# Mutating a minibinder against a nucleotidyl transferase domain

The target is a polymerase nucleotidyl transferase domain-containing protein from Chloroflexota.

Target sequence: MATSNPSRVKIKIPKKELIALCRRYQVQKLALFGSVLGNNFSADSDVDVLVSFLPNARIGLLTFSRLQRELAELFHRPVDLVPMDGLKPLIRDSVLADIEEIYAA

Starting binder: SRLREFLRRLKRPFRERVRRREGISAAELREYRRGAREVDNPILRERVFDLATFLRNDVDRVSVEEARAMFDTFEKFADREGWDDLAQ

Backbone model:
């Protein structure tokens, strides 16, 4: 389910559209991280997004890139979509310590 | 190594085929899959399978923008897994 738009999130999150998109792509979780949660977010900043998919989902490169583009359309900004298991071990704990979940199945 | 040479050979022909919207034959798919089995990194191996499958089934059925975005996604995964160190 999409969550409310907390004050530190620097973009608008259209809840109904986000829920429909995440269901269509079999998303388990979406979370924001990086500059979109901080003070250095600008008009030129990409939105960093973490994603995990439902266990039975088979998400190939084409489908992943489509989700990234559709999120960018929804947020009106370029999106850098990162799979949760794609975080390097060295930074994983620090990134996961400061995220804002915006959807959970 | 043969792995590094294979990865380099895959990236260039893929970009040209996407630009020209050209698929691959069943024989070419088997060749790409054979080469992919030599990739030690299982995450990269799966993404090479994704590329080969895309070239066989989808490259002529999607927009140029989608095909380019899919390739950019592959390169991002390859960079994260260190493929540039091996492919360079």
């Amino acid at each position: 389910m999409a969550t409310s738009n907390p004050s530190r999130v620097k973009i608008k999150i259209p809840k109904k559209e986000l829920i429909a998109l995440c269901r269509r792509y079999q998303v388990q979780k979406l979370a924001l991280f990086g500059s979109v949660l901080g003070n250095n977010f600008s008009a030129d900043s990409d939105v960093d997004v973490l994603v995990s998919f439902l266990p039975n989902a088979r998400i190939g490169l084409l489908t992943f890139s489509r989700l990234q583009r559709e999120l960018a359309e929804l947020f009106h900004r370029p999106v850098d979509l990162v799979p949760m298991d794609g975080l390097k071990p060295l930074i994983r704990d620090s990134v996961l310590a400061d995220i804002e979940e915006i959807y959970a199945a | 190594s043969r792995l590094r040479e294979f990865l380099r050979r895959l990236k260039r022909p893929f970009r040209e085929r996407v630009r020209r919207r050209e698929g691959i034959s069943a024989a070419e798919l088997r060749e790409y899959r054979r080469g992919a089995r030599e990739v030690d990194n299982p995450i990269l191996r799966e993404r090479v399978f994704d590329l080969a499958t895309f070239l066989r089934n989808d490259v002529d059925r999607v927009s140029v923008e989608e095909a380019r975005a899919m390739f950019d996604t592959f390169e991002k995964f390859a960079d994260r897994e260190g493929w540039d160190d091996l492919a360079q």

All structures and binding effects here are computed from modelled interfaces, and none is measured.

## Around the target's Asp80

I need a binder at least as good as the baseline, the best design so far. Does the E16R/K76R/W83Y mutant clear that bar?

Prediction: Yes, it is expected to surpass the starting design. Binder Lys76 forms a hydrogen bond with target Gln68 and a salt bridge with target Asp80; arginine keeps only the bridge. Binder positions 16 and 83 make no lasting target contact before or after, while binder Asp50 gains a hydrogen bond to the backbone of target Leu61. That bond may help, but no single mutation can take the credit. All three enter the baseline.

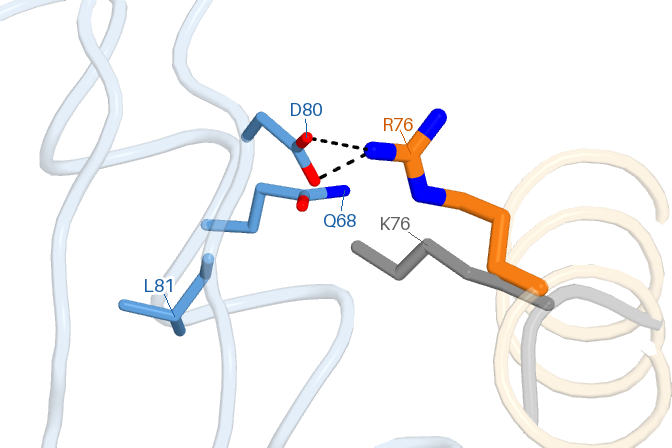
K76R beside target Gln68, Asp80 and Leu81, with the old side chain gray, the new one orange and target residues blue. The close-ups each come from a single predicted structure, whose polar contacts are dashed; some don't hold up in repeat predictions, and the text doesn't count them.

In which direction does R80I push binding?

Prediction: Downward, in the model. Binder Arg80 forms a salt bridge with target Asp80, whereas isoleucine rests against target Val82. The nonpolar contact apparently cannot repay the lost charge pair, so Arg80 stays.

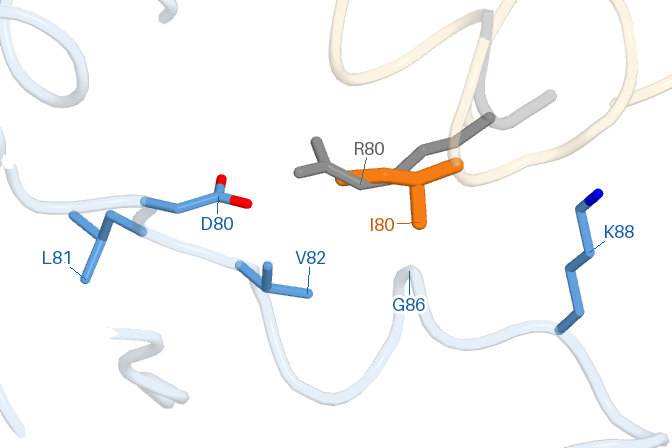
R80I with target Asp80, Val82 and Lys88.

## The target's Leu61 and the helix beyond it

Does D50R improve complementarity with the target?

Prediction: No, computed binding worsens greatly. Binder Asp50 touches target Leu61 and hydrogen-bonds to its backbone, but the mutant cannot be placed reliably on the target. Arginine's longer side chain cannot accept a backbone hydrogen bond as aspartate can, which may explain the loss. Asp50 stays.

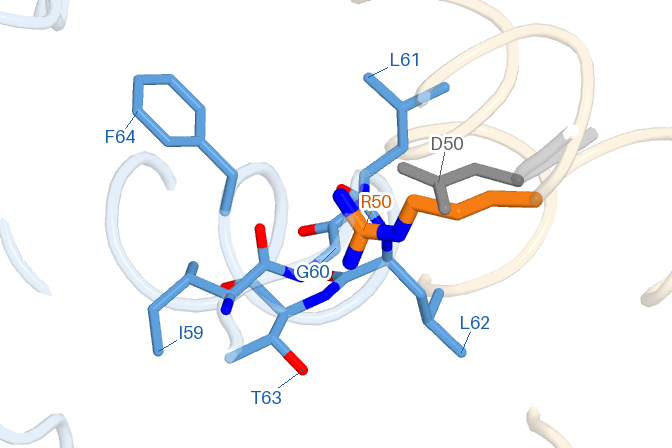
D50R laid onto the earlier pose, near target Gly60, Leu61 and Leu62.

What is the net effect of altering the baseline with R47H/E66Y/D85E?

Prediction: A large net loss in modelled binding, with no dependable bound structure. In the baseline, binder Arg47 lies against target Leu61, binder Glu66 pairs with target Arg66 and Arg69, and binder Asp85 pairs with target Lys88. Removing the charge that faces two arginines is a plausible cause, though the mutations are not separated. None is kept.

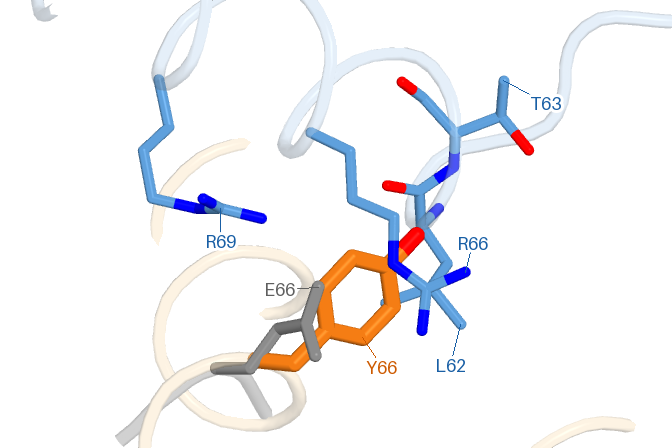
E66Y laid onto the earlier pose, beside target Leu62, Arg66 and Arg69.

What's the verdict on E66V/F77K/R80M?

Prediction: Unfavourable, with much weaker binding expected and no trustworthy placement. The mutations remove the charges that link binder Glu66 to the target's arginines and binder Arg80 to target Asp80. They also put a charge where binder Phe77 covers the nonpolar target residues Leu61, Phe64 and Pro83. Any of these could hurt, and the baseline stands.

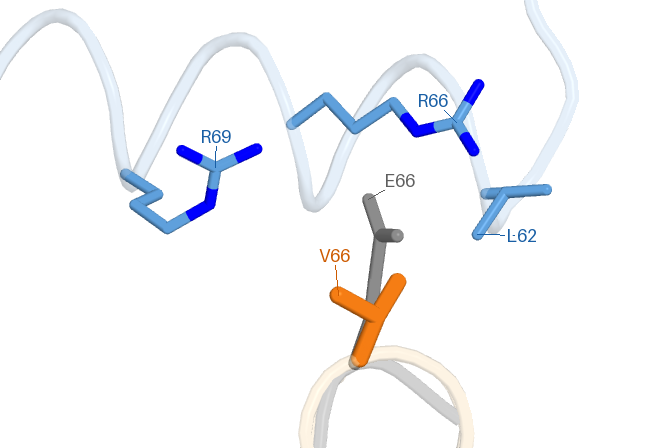
E66V superimposed on the earlier pose, with target Leu62, Arg66 and Arg69.

Is binding better after R47W, or not?

Prediction: Better, yes, by a large computed margin. Binder Arg47 touches only Leu61 on the target, while tryptophan also reaches Phe64 and Pro83. Its broad ring probably covers this hydrophobic patch better than a flexible, charged chain does.

The binder also shifts. Its Asn41 hydrogen-bonds to the backbone of target Gly86, its Ile43 meets that same glycine, and its Thr73 hydrogen-bonds to target Gln68. Binder Phe77 leaves target Leu61 and Phe64. R47W joins the baseline.

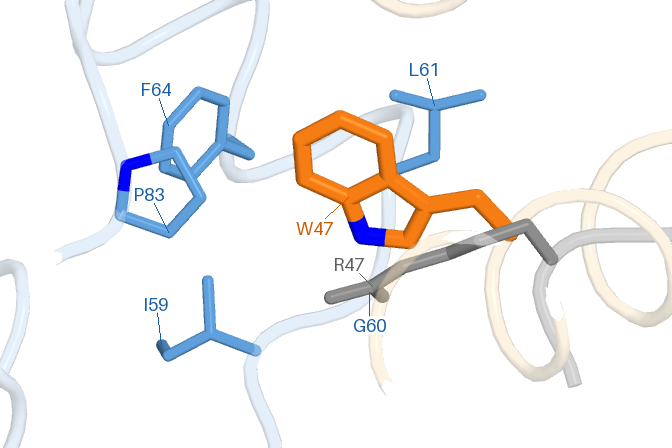
R47W with target Leu61, Phe64 and Pro83.

Does L51P/T73I/F77L at least match this new baseline?

Prediction: No, it is expected to fall far short, and its position on the target is uncertain. In the baseline, binder Leu51 touches target Leu61, binder Thr73 hydrogen-bonds to target Ser65 and Gln68, and binder Phe77 meets target Val82, Pro83 and Gly86. Proline may distort the binder's third helix, isoleucine lacks threonine's hydroxyl, and leucine offers less surface than phenylalanine. The mutant is dropped.

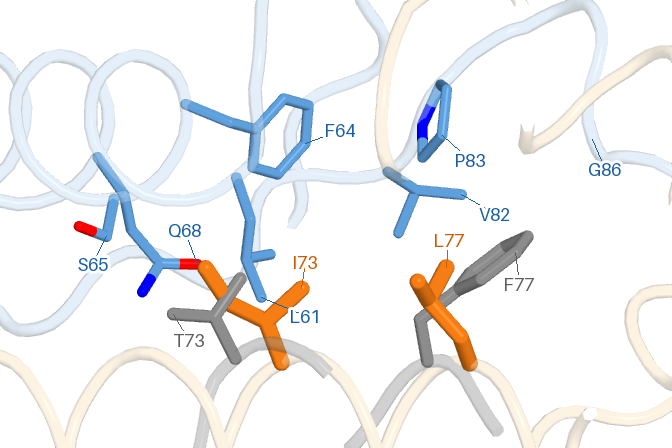
T73I and F77L with target Phe64, Ser65, Gln68 and Pro83.

## From the target's Asp80 toward Lys88

Which way does D50H/R76E/R80S move binding?

Prediction: Steeply downward in the model, which finds no convincing complex. Binder Asp50, the partner of target Leu61's backbone, is replaced. Binder Arg76, beside target Asp80, turns negative, and serine cannot reproduce binder Arg80's salt bridges to target Asp48 and Asp80. A poorer charge match may contribute, but the causes are entangled. The baseline is retained.

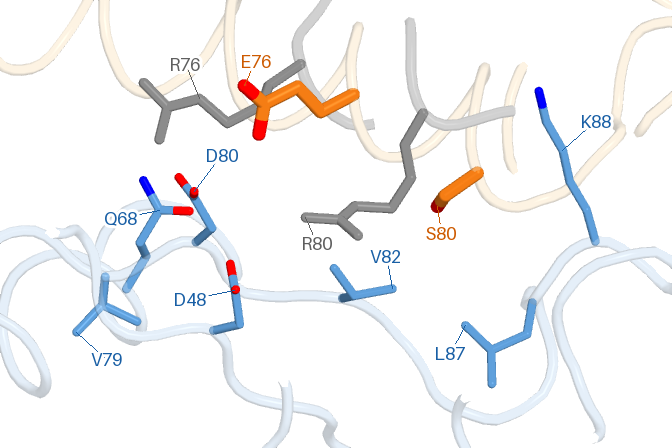
R80S and R76E with target Asp48, Gln68, Asp80 and Val82.

Does E81Q make the interface more complementary?

Prediction: No, computed binding is about the same. Binder Glu81 lies against target Leu87 and makes hydrogen bonds with target Lys88, while glutamine only grazes that loop. Those contacts seem to add little overall. Glu81 stays in the baseline.

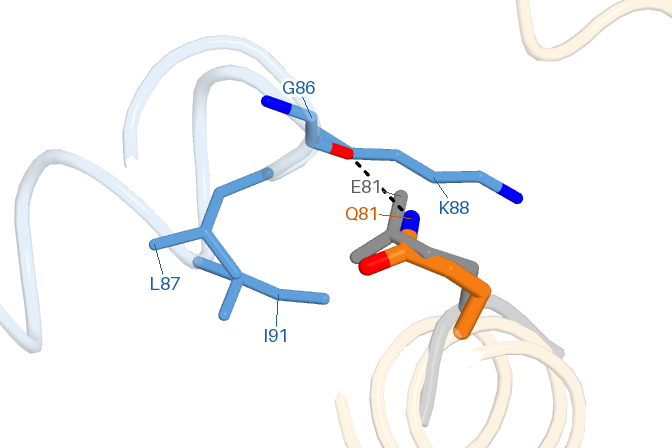
E81Q beside target Gly86, Leu87, Lys88 and Ile91.

## Along the target helix from Leu61 to Arg69

What net change comes from A69S/M70I/E81V?

Prediction: Essentially no net effect on modelled binding. Binder Ala69 hardly reaches the target, but serine hydrogen-bonds to target Ser65 and touches target Arg69. Binder Ile70 keeps methionine's contacts with target Leu61 and Leu62, while binder Val81 merely brushes target Gly86. Among other adjustments, binder Trp47 loses contact with target Pro83. Gains and losses may cancel, and the mutant is not adopted.

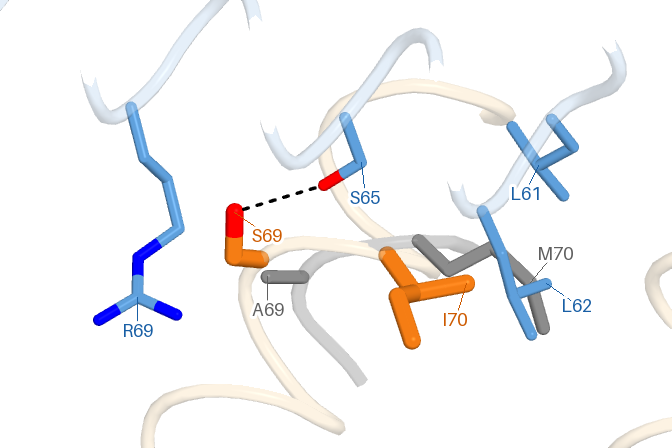
M70I and A69S with target Leu61, Leu62, Ser65 and Arg69.

What's the verdict on W47H/E66N/M70F?

Prediction: Unfavourable, with far weaker computed binding and no reliable bound arrangement. Histidine offers a smaller, more polar ring than binder Trp47, and asparagine cannot form binder Glu66's salt bridges to target Arg66 and Arg69. Phenylalanine may also crowd target Leu61 and Leu62, where binder Met70 fits. Each mutation's share is unknown, and none is kept.

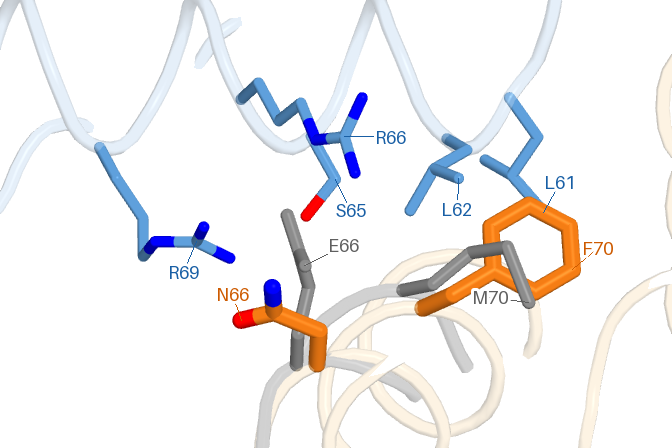
E66N and M70F laid onto the earlier pose, near target Leu61, Leu62, Arg66 and Arg69.

Is binding better after W47R/R76K/E81F, or not?

Prediction: It is not; the model makes it far worse. Back as arginine, binder residue 47 keeps target Leu61 but loses Phe64 and Pro83. Binder Lys76 pairs with target Asp80, and binder Phe81 touches target Gly86 instead of Leu87. The binder shifts, its Asn41 and Ile43 leaving target Gly86 and its Arg80 losing target Asp48. Undoing R47W is the likeliest cause, though it is not isolated here. The baseline holds.

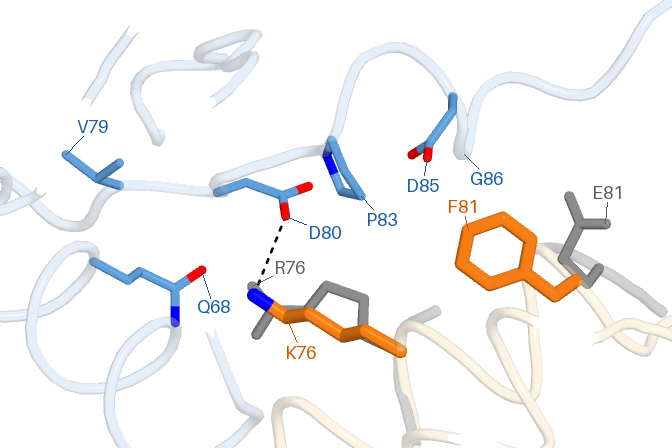
E81F and R76K with target Gln68, Asp80 and Gly86, the old binder laid onto the new pose.

I need to match the baseline or beat it. Does L51Y manage that?

Prediction: No, it is expected to miss by a wide margin. Both leucine and tyrosine at binder position 51 touch target Leu61. Elsewhere, binder Ile43 gains target Asp85 and binder Glu81 loses a hydrogen bond to the backbone of target Lys88. These contacts do not explain so large a drop; perhaps tyrosine is too bulky or polar here. Leu51 stays.

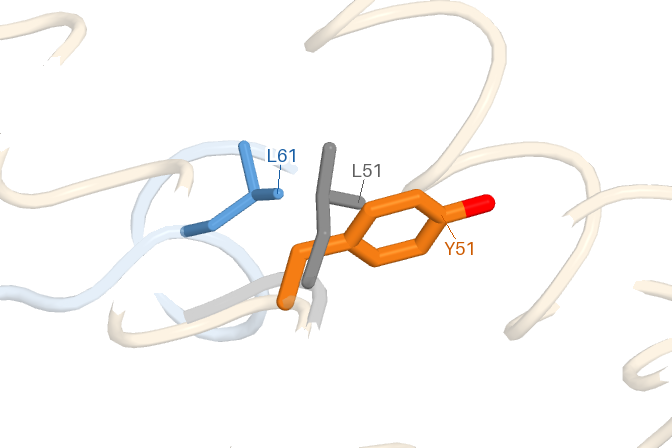
L51Y beside target Leu61.

## Around the target's Val82, Pro83 and Leu87

In which direction does R76E/F77N/E81Y push binding?

Prediction: Nowhere much; modelled binding stays put. Binder Glu76 brings a like charge close to target Asp80, and binder Asn77 trades phenylalanine's packing for a hydrogen bond to the backbone of target Leu81. Binder Tyr81 gives up the bonds to target Lys88 but spans target Val82, Leu87 and Ile91. Opposing effects may be hidden in this tie. The baseline is unchanged.

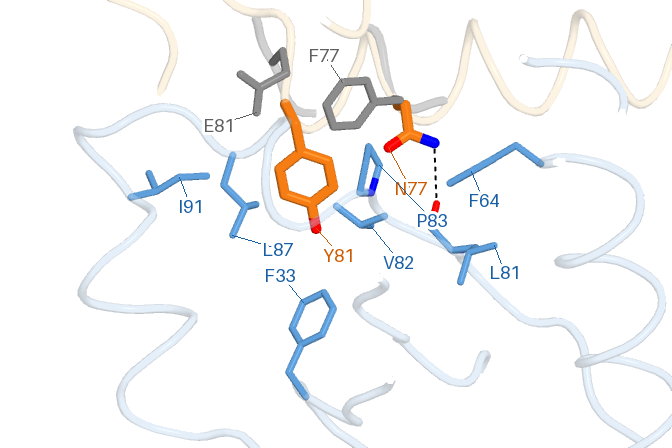
E81Y and F77N with target Leu81, Val82, Leu87 and Ile91.

Does E81D improve the fit to the target?

Prediction: No, expected binding is roughly unchanged. The shorter binder Asp81 still touches target Leu87 but lacks the hydrogen bonds with target Lys88. As with glutamine, those bonds appear dispensable. The mutation is not carried forward.

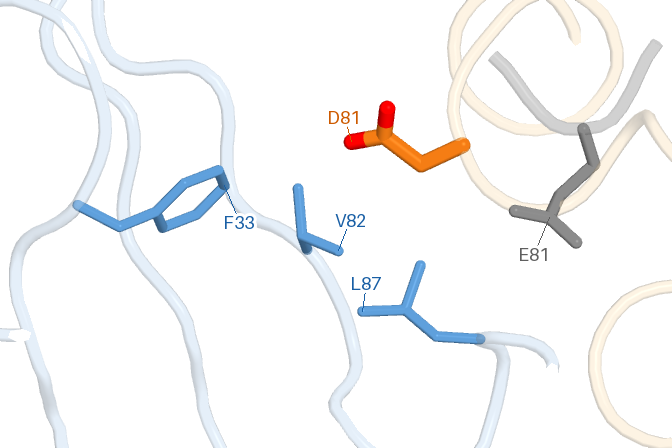
E81D with target Phe33, Val82 and Leu87, the old binder laid onto the new pose.

What is the net effect of putting W47N into the baseline?

Prediction: A large net loss in computed binding. Binder Asn47 touches target Leu61 but not Phe64 or Pro83. The binder shifts, its Phe77 returning to target Leu61 and Phe64, its Asn41 and Ile43 leaving target Gly86, and its Thr73 losing a hydrogen bond to target Ser65. This single mutation supports the idea that the patch needs a large nonpolar surface. Trp47 stays.

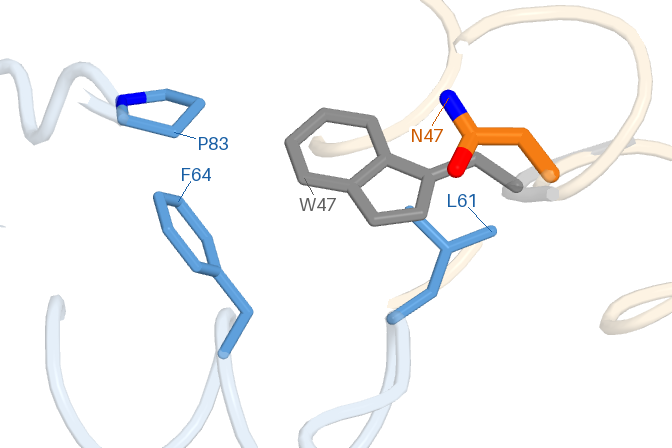
W47N with target Leu61, Phe64 and Pro83.

What's the verdict on E81Y alone?

Prediction: Favourable, as modelled binding improves. Binder Tyr81 loses glutamate's hydrogen bonds with target Lys88, keeps target Leu87 and adds target Val82 and Ile91. Its ring probably suits this hydrophobic cluster. Binder Ile43 also gains target Asp85, but it does so in the neutral E81D mutant too. The earlier tie now suggests that R76E and F77N together offset tyrosine's benefit. E81Y joins the baseline.

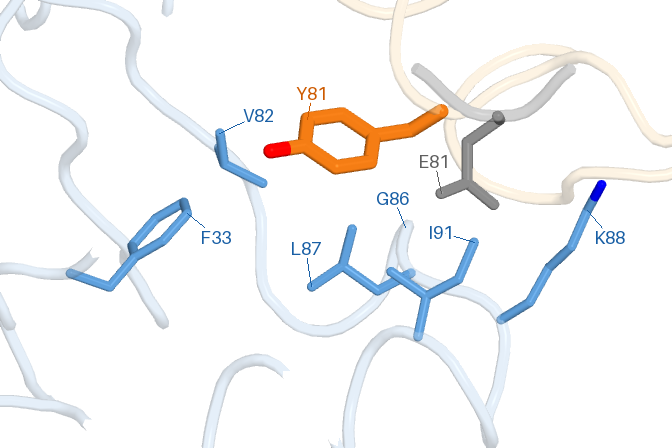
E81Y with target Val82, Leu87, Lys88 and Ile91.

## The whole interface

The best design carries E16R/R47W/K76R/E81Y/W83Y. It is predicted to bind far better than the starting binder, and its interface is modelled with confidence.

Final binder: SRLREFLRRLKRPFRRRVRRREGISAAELREYRRGAREVDNPILREWVFDLATFLRNDVDRVSVEEARAMFDTFERFADRYGYDDLAQ

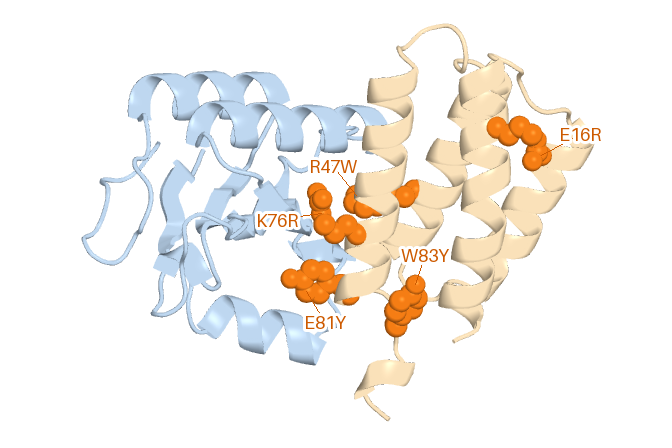
The final complex, with the target pale blue, the binder pale orange and side chains that differ from the start as orange spheres.

Above all, the predictions favour covering two hydrophobic patches on the target. For Leu61, Phe64 and Pro83, tryptophan at binder position 47 does far better than arginine or asparagine. For Val82, Leu87 and Ile91, tyrosine at binder position 81 improves on glutamate, whereas glutamine and aspartate do not. Binder Leu51, Met70 and Phe74 complete the nonpolar surround of target Leu61, and binder Phe77 lies against target Pro83.

Around these patches, the predictions favour matched polar partners: binder Asp50 for the backbone of target Leu61, and binder Arg80 for target Asp48 and Asp80. Binder Glu66 facing target Arg66, and binder Thr73 bonding to target Ser65 and Gln68, also look worth keeping, although they are only ever changed alongside other residues.

The predictions argue against a small polar or charged residue at binder position 47, arginine at 50, tyrosine at 51 and loss of the positive charge at 80. On the weaker evidence of combined mutations, they also discourage proline at 51 and a negative charge at 76.